# Antibody Fv design against a DUF1127 protein

The target was a DUF1127 domain-containing protein from Rhodobacterales.

Target sequence: MAYANATQTAEFGFTARFTAFKNSVAQRMARYRVYRETLVELESLTDRDLNDLGLSRAGIKAVALEAAYGN

Starting Fv, with its heavy chain (HC) and light chain (LC) each numbered sequentially: VH: EVQLVESGGGLVQPGGSLRLSCAASGFTLSQYYIHWVRQAPGKGLEWVGWILPFIGNTNYADSVKGRFTISADTSKNTAYLQMNSLRAEDTAVYYCARLQGPIASITPSKISIAYWGQGTLVTVSS VL: DIQMTQSPSSLSASVGDRVTITCRASQDRRDYLAWYQQKPGKAPKLLIYSLSSLQSGVPSRFSGSGSGTDFTLTISSLQPEDFATYYCQQLAGARWTFGQGTKVEIK

This is the structural model for those sequences.
Amino acid sequence: MAYANATQTAEFGFTARFTAFKNSVAQRMARYRVYRETLVELESLTDRDLNDLGLSRAGIKAVALEAAYGN
Amino acid sequence: EVQLVESGGGLVQPGGSLRLSCAASGFTLSQYYIHWVRQAPGKGLEWVGWILPFIGNTNYADSVKGRFTISADTSKNTAYLQMNSLRAEDTAVYYCARLQGPIASITPSKISIAYWGQGTLVTVSS
Amino acid sequence: DIQMTQSPSSLSASVGDRVTITCRASQDRRDYLAWYQQKPGKAPKLLIYSLSSLQSGVPSRFSGSGSGTDFTLTISSLQPEDFATYYCQQLAGARWTFGQGTKVEIK
């Protein structure tokens, strides 16, 4: 019973670690996509639109960063 | 389910102070403009102000500026309205409210106030 | 400084009538123009946003239109559940400003 698992445990451990790495990369790419999409949308607004929303042109990068990386 | 629950209303004398709370659930408060809107008995809606909690930016109606302060505690998912130097004309039901979308997807078409609490009554009377 | 003026302040109508409520604004920010319904003892409910877009769950008998500084909410066939007060709202200069309201009474 006990000795049958060492090789399979190592393969399972490697596969689980590789999957965790892929998910971490995917999550970072998804957050960057949110950042870019938010920034592009805010950059497309006029200065009047930004003012009406209580934002400034100088501050839109900080807003996009929070949208993507704020939890 | 998106919910906003106001609390802290009551009877207070003119010149007094009161703090209202707005407990949010079903969404992350820091990602949204949070508004306070009030309605005096038999009267219309009056916008009071907003906060964008992750930045801490606020804006206020002229009728309350200098007397009211909006704040947020993101760890409790709660916004607050601190009301000082209260006057009889501040008597109203106070609502907290959220926009249609978060800051991440804010556009001119998504900035209308879509989610409202049940309101809490503040009475300023001798 | 935004000012919003609604007319009429109240009206009475029968079930099935076409009802029109108008809102005049001091500024042309139609992209931010919204309409709300409020029933006695209840919080307001968003009906129309961005001038003419229908909020999810709102019946198609409600519609919004307008240009310049004059805006209109129309109920094409008034229903008993439409007894309420209606508010227009506009955003400019980082301020959300409401009209004074229009009370709709069912005859």

All structures and binding effects described here were predicted by computation, and none was measured.

## CDR-L3, CDR-H3 and CDR-H2

The first candidate carried LC G93D, and its predicted effect was positive. Glycine and aspartate both hydrogen-bonded to target D52 through their backbone, but aspartate also put a like charge beside it, normally a liability. HC I55 gained packing on target V63 elsewhere, although the local contacts did not explain the improvement. This candidate became the parent sequence, on which subsequent replacements were made.

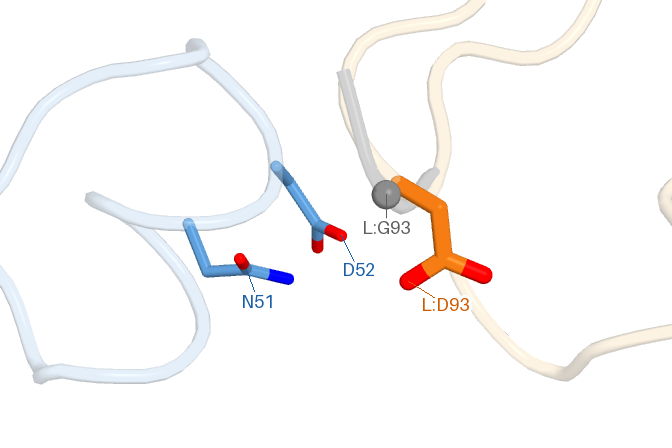
LC G93D beside target N51 and D52, with the old side chain gray, the new one orange and target residues blue. Dashes in these pictures mark polar contacts in a single prediction; the text goes by what most predictions agree on, which may be fewer bonds.

HC S105Q had a neutral predicted effect. The longer glutamine only grazed target E41, as serine had. A hydrogen bond from LC Q27 to target R48 disappeared without evident cost, and the parent sequence stayed unchanged.

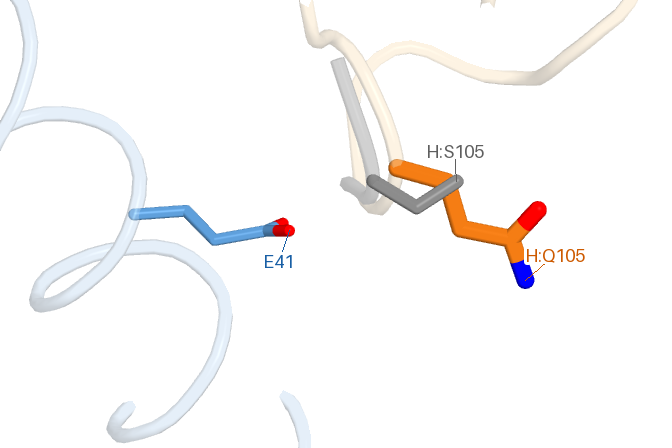
HC S105Q with target E41.

For HC F54L, the predicted effect was positive. In CDR-H2, phenylalanine had rested against target V63 and E66, whereas leucine lay against E66 and A67. The smaller, branched side chain may have fitted this helix surface better than a flat ring. Leucine was carried forward.

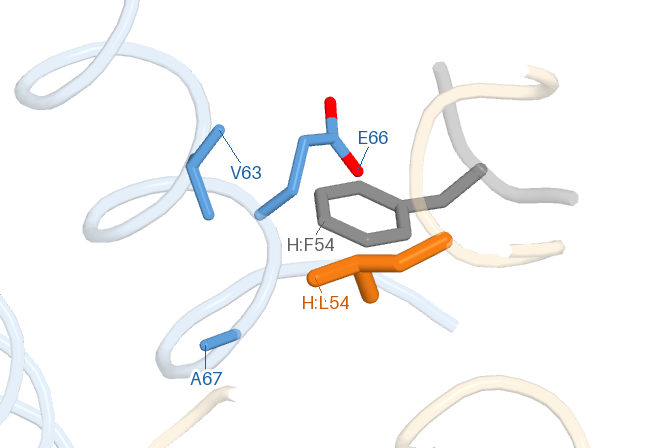
HC F54L beside target V63, E66 and A67.

## Around target D49, D52 and L53

HC Y33M produced a strongly negative predicted effect and was dropped. The CDR-H1 tyrosine had both packed against target L53 and hydrogen-bonded to its backbone. Methionine preserved only the packing, which suggested that the hydroxyl's bond mattered. The contacts of LC Y32 and LC A94 with target D52 also shifted.

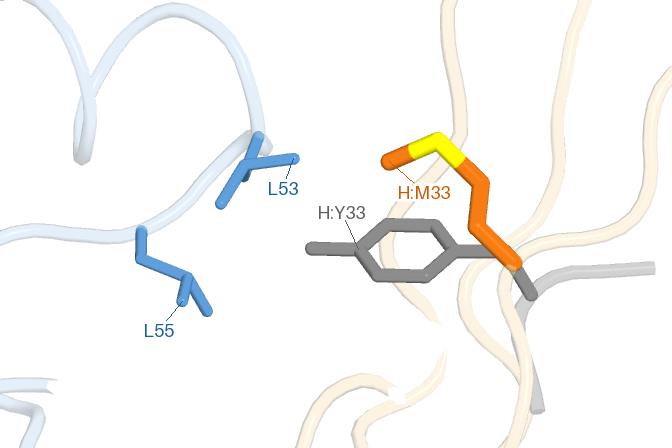
HC Y33M with target L53 and L55.

The next candidate, LC Y32R, was neutral in its predicted effect. Tyrosine had hydrogen-bonded to target D49 and leaned on target D52, while arginine formed salt bridges with both. Its charge suited this acidic patch, but perhaps only made up for the contacts given up. The parent sequence retained tyrosine.

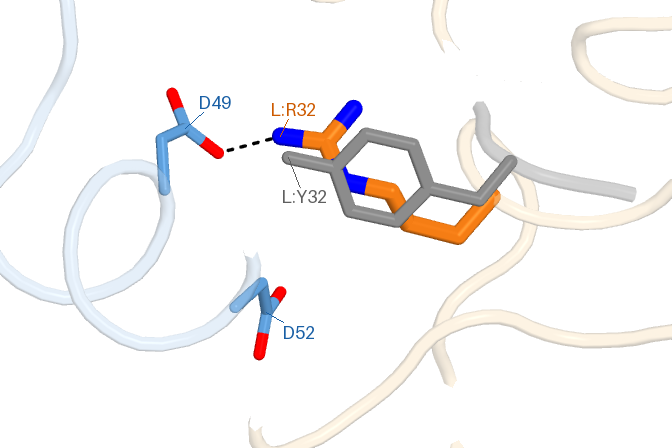
LC Y32R beside target D49 and D52.

Combining HC Y33E + HC A104V + LC D28G gave a strongly negative predicted effect. Glutamate lost the hydrogen bond to target L53 and scarcely reached that residue. Valine brushed target E37 and A67 in addition to the T38 and E41 that alanine had skimmed, and glycine gave up a faint contact with target R48. Losing the tyrosine was a plausible cause, given HC Y33M, but this candidate did not isolate it. None of the replacements was kept.

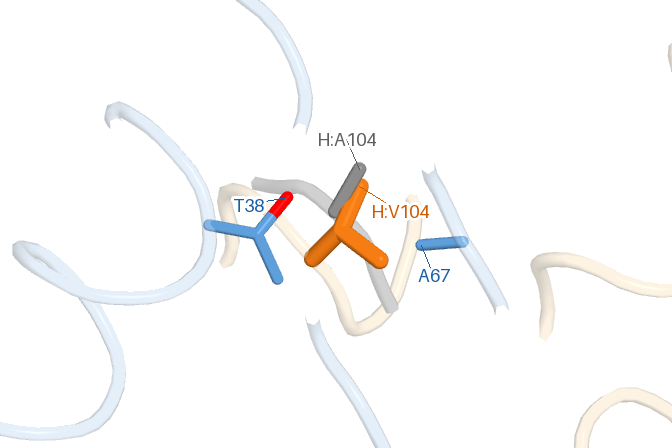
HC A104V with target T38 and A67.

## The target helices at V63 and T38

With HC I55F + LC Y32N + LC L91I, the predicted effect was negative. Phenylalanine extended isoleucine's packing on target V63 to A62. However, asparagine lost tyrosine's contacts with target D49 and D52, and LC I91 hardly met D52, against which leucine had packed.

Elsewhere, HC Q31 bonded to the backbone of target N71, HC I103 reached target L55 and HC A104 reached target A67, while HC Y33 and HC L54 lost packing on target L53 and A67, respectively. A looser hold on the acidic patch may have outweighed the gains, though no single replacement could be blamed. The candidate was set aside.

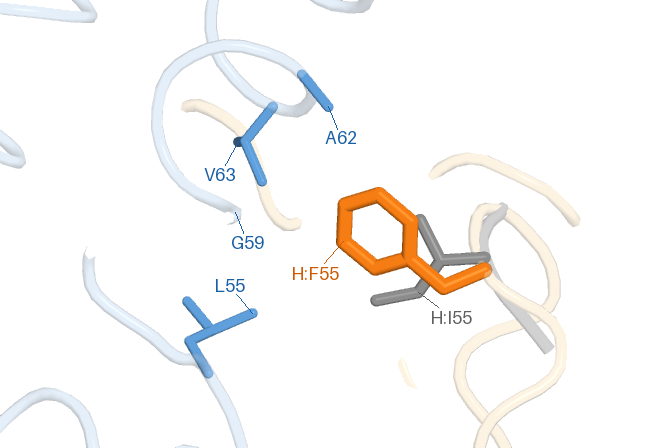
HC I55F near target L55, G59, A62 and V63, with the old binder superimposed on the new pose.

HC I55M + HC A104V + LC Y32R had a positive predicted effect. Flexible methionine spread across target A62, V63 and E66, where isoleucine had packed only on V63. Valine stayed in light contact with target T38 and E41 and also skimmed A67. Arginine again exchanged tyrosine's contacts for salt bridges to target D49 and D52, and HC P108 gained packing on D49. Since LC Y32R alone had been neutral, the HC replacements probably contributed, but their shares were unresolved. All three entered the parent sequence.

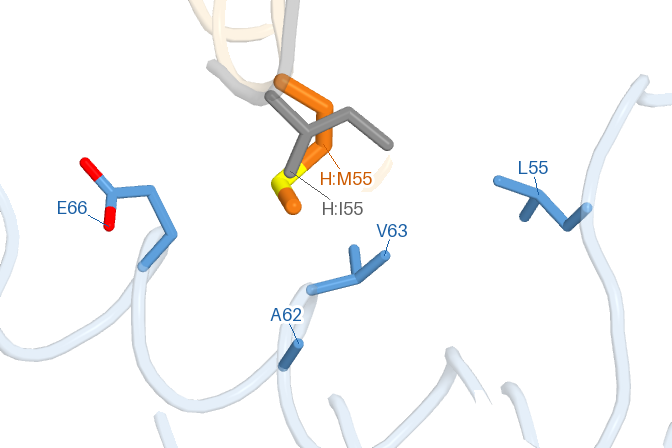
HC I55M with target L55, A62, V63 and E66.

The predicted effect of HC V104T was neutral. Threonine, similar in shape but polar, kept valine's glancing contacts and added others with target V34 and E37, while HC I103 settled against target V63. Such loose contact apparently did little to distinguish hydroxyl from methyl. Valine stayed.

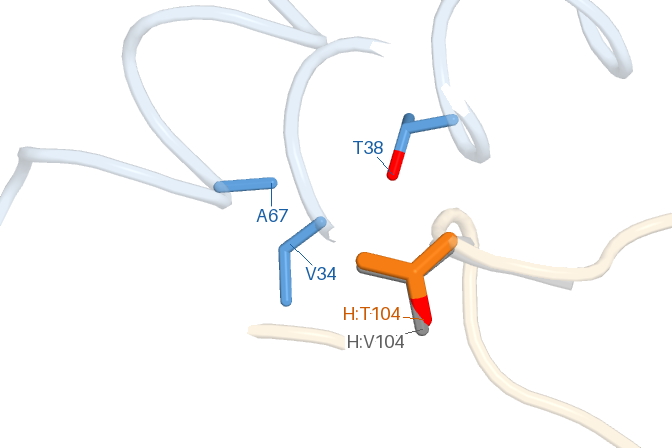
HC V104T near target V34, T38 and A67.

## The target's G54 loop and its flanking helices

LC A94Y gave a negative predicted effect and was not retained. Both residues made the same backbone-to-backbone hydrogen bond with target D52, so the ring added bulk without a contact of its own. LC W96 gained packing on target L53 as HC P108 lost it on target D49. The ring may have disturbed the surrounding fit, but the contacts offered no clear cause.

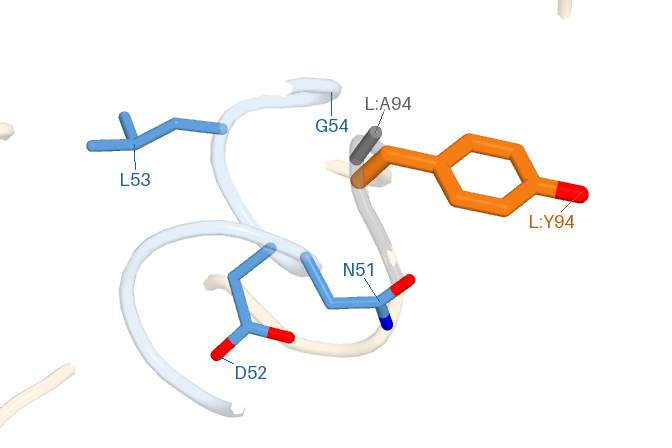
LC A94Y beside target N51, D52, L53 and G54.

For HC Y33S, the predicted effect was strongly negative. Serine made no lasting target contact, forfeiting both the packing and the hydrogen bond at target L53. HC L54 also slipped off target A67, and HC M55 off target A62 and E66. New packing by HC I103 on target L53 and HC V104 on target A67 did not compensate. A hydroxyl seemed of little use without the reach of tyrosine, which remained in place.

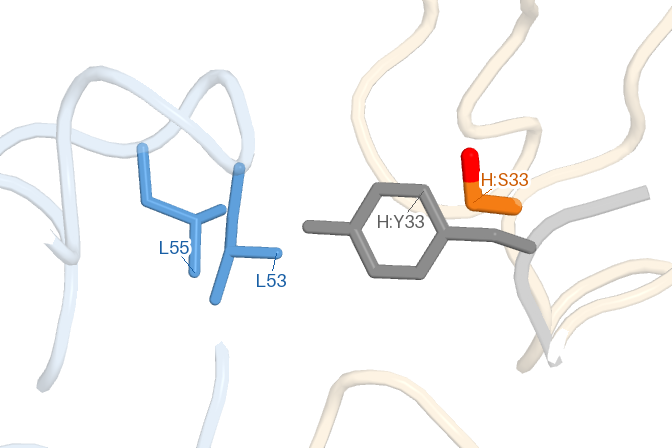
HC Y33S with target L53 and L55.

The reversion HC L54F had a negative predicted effect. Packing moved from target E66 and A67 back to V63 and E66, and HC M55 lost its hold on target A62, V63 and E66, suggesting that the ring competed with its neighbor. HC Q31 gained a bond to the backbone of target E66, and HC I103 and HC V104 met target V63 and A67, respectively. Even so, leucine was favored again and was kept.

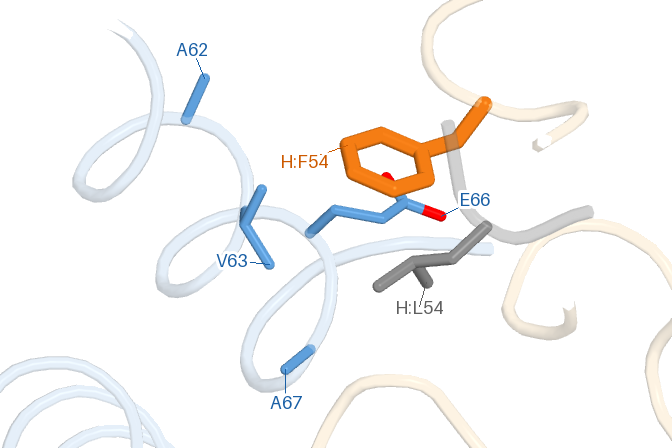
HC L54F beside target A62, V63, E66 and A67.

LC R29Q came out neutral in predicted effect. Arginine had formed a salt bridge with target D52 and lain against the like-charged target R48, whereas glutamine made no persistent contact. LC R30 gained a salt bridge to target D49 and LC W96 met target L53, while HC P108 lost its packing on D49. Reduced repulsion and the new contacts may have balanced the losses. The parent sequence kept arginine.

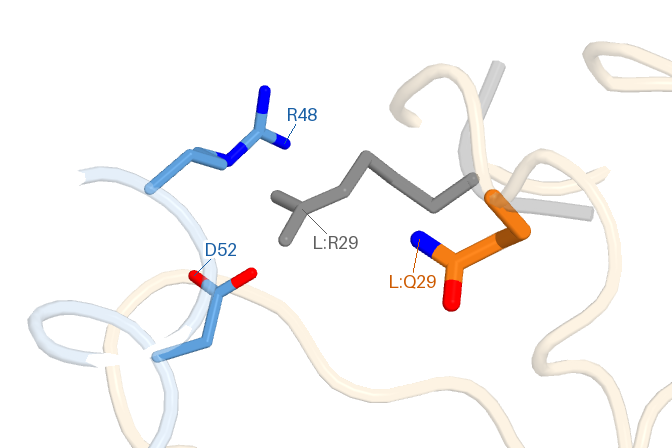
LC R29Q with target R48 and D52.

## Along CDR-H3

With HC S112V, the predicted effect was positive. Neither serine nor valine made steady contact with the target. Elsewhere, LC D93 no longer sat close to the like charge of target D52, and LC A94 lost its backbone bond to that residue. Valine may have acted indirectly through loop shape, but the contacts did not establish a reason. It joined the parent sequence.

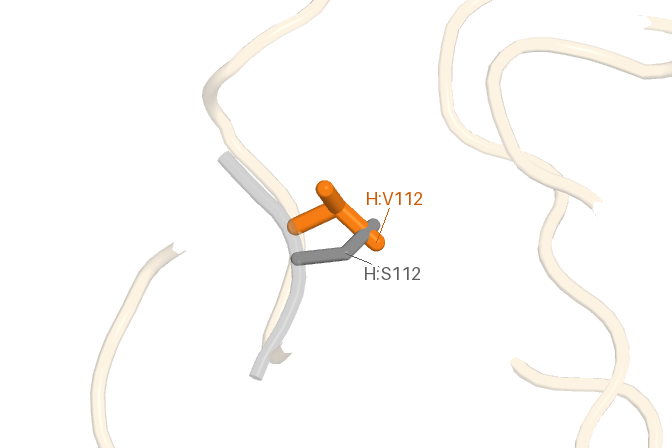
HC S112V, with no target residue near enough to be drawn.

HC T107S yielded a neutral predicted effect and was not adopted. Threonine had only skirted target E41 and L45, and serine still brushed L45. The missing methyl group apparently contributed little.

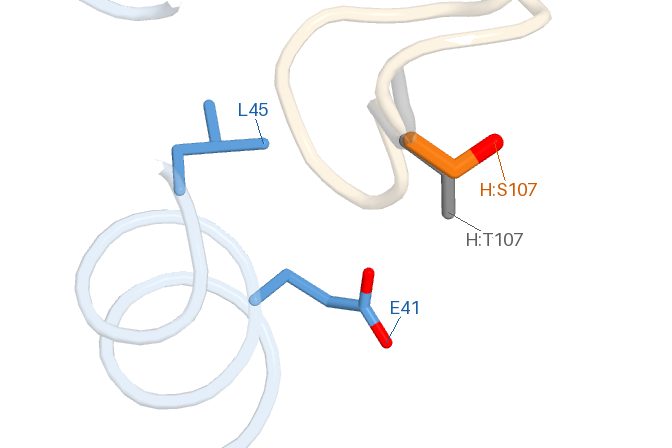
HC T107S near target E41 and L45.

When HC V104T was made in the updated parent sequence, its predicted effect was again neutral. This time both valine and threonine packed against target T38, and HC I103 again gained contact with target V63. Their shared branched shape seemed sufficient here, and valine remained.

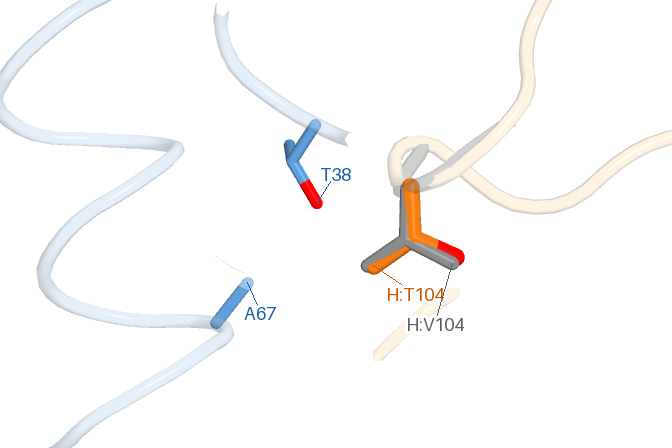
HC V104T with target T38 and A67.

## The whole interface

The best design carried HC F54L + HC I55M + HC A104V + HC S112V + LC Y32R + LC G93D. Relative to the start, the predicted effect was strongly positive, and the interface was modelled with confidence.

Final sequence: VH: EVQLVESGGGLVQPGGSLRLSCAASGFTLSQYYIHWVRQAPGKGLEWVGWILPLMGNTNYADSVKGRFTISADTSKNTAYLQMNSLRAEDTAVYYCARLQGPIVSITPSKIVIAYWGQGTLVTVSS VL: DIQMTQSPSSLSASVGDRVTITCRASQDRRDRLAWYQQKPGKAPKLLIYSLSSLQSGVPSRFSGSGSGTDFTLTISSLQPEDFATYYCQQLADARWTFGQGTKVEIK

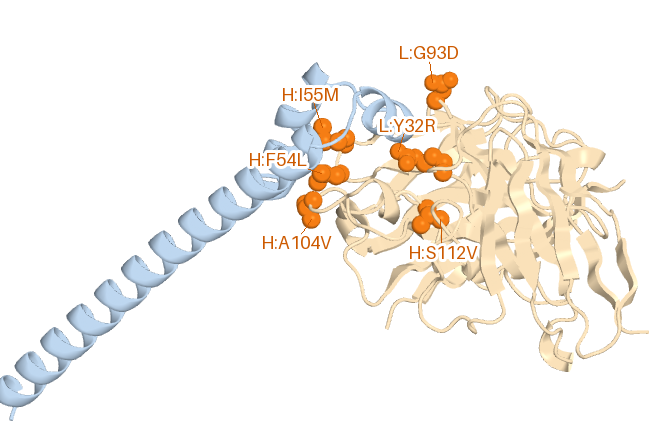
The final complex, with the target pale blue, the binder pale orange and side chains that differ from the start as orange spheres.

Most clearly, the predictions favored tyrosine at HC 33, where it could both pack on target L53 and bond to its backbone. HC W50, I106 and I111 supplied further hydrophobic contact with the same target residue. Every candidate that removed this tyrosine fared far worse.

On the target helix spanning A62 to A67, the predictions favored leucine over phenylalanine at HC 54. Flexible methionine appeared to suit HC 55, although it was tested only in combination. In CDR-H3, nonpolar HC I103 met target L42 and HC P108 met target L45 and D49. HC 104 accepted valine or threonine against target T38, and valine was preferred to serine at HC 112 despite making no steady contact.

At target D49 and D52, the predictions favored a long side chain able to bond with carboxylates at HC-adjacent LC 32, with arginine and tyrosine about equal. LC L91 packed alongside, while the arginine at LC 29 was replaceable. In the final model, LC D93 hydrogen-bonded to target N51 and, through its backbone, to D52, and the backbone of LC A94 paired with that of N51. The predictions argued against bulky tyrosine at LC 94 and, less certainly, against the short asparagine at LC 32.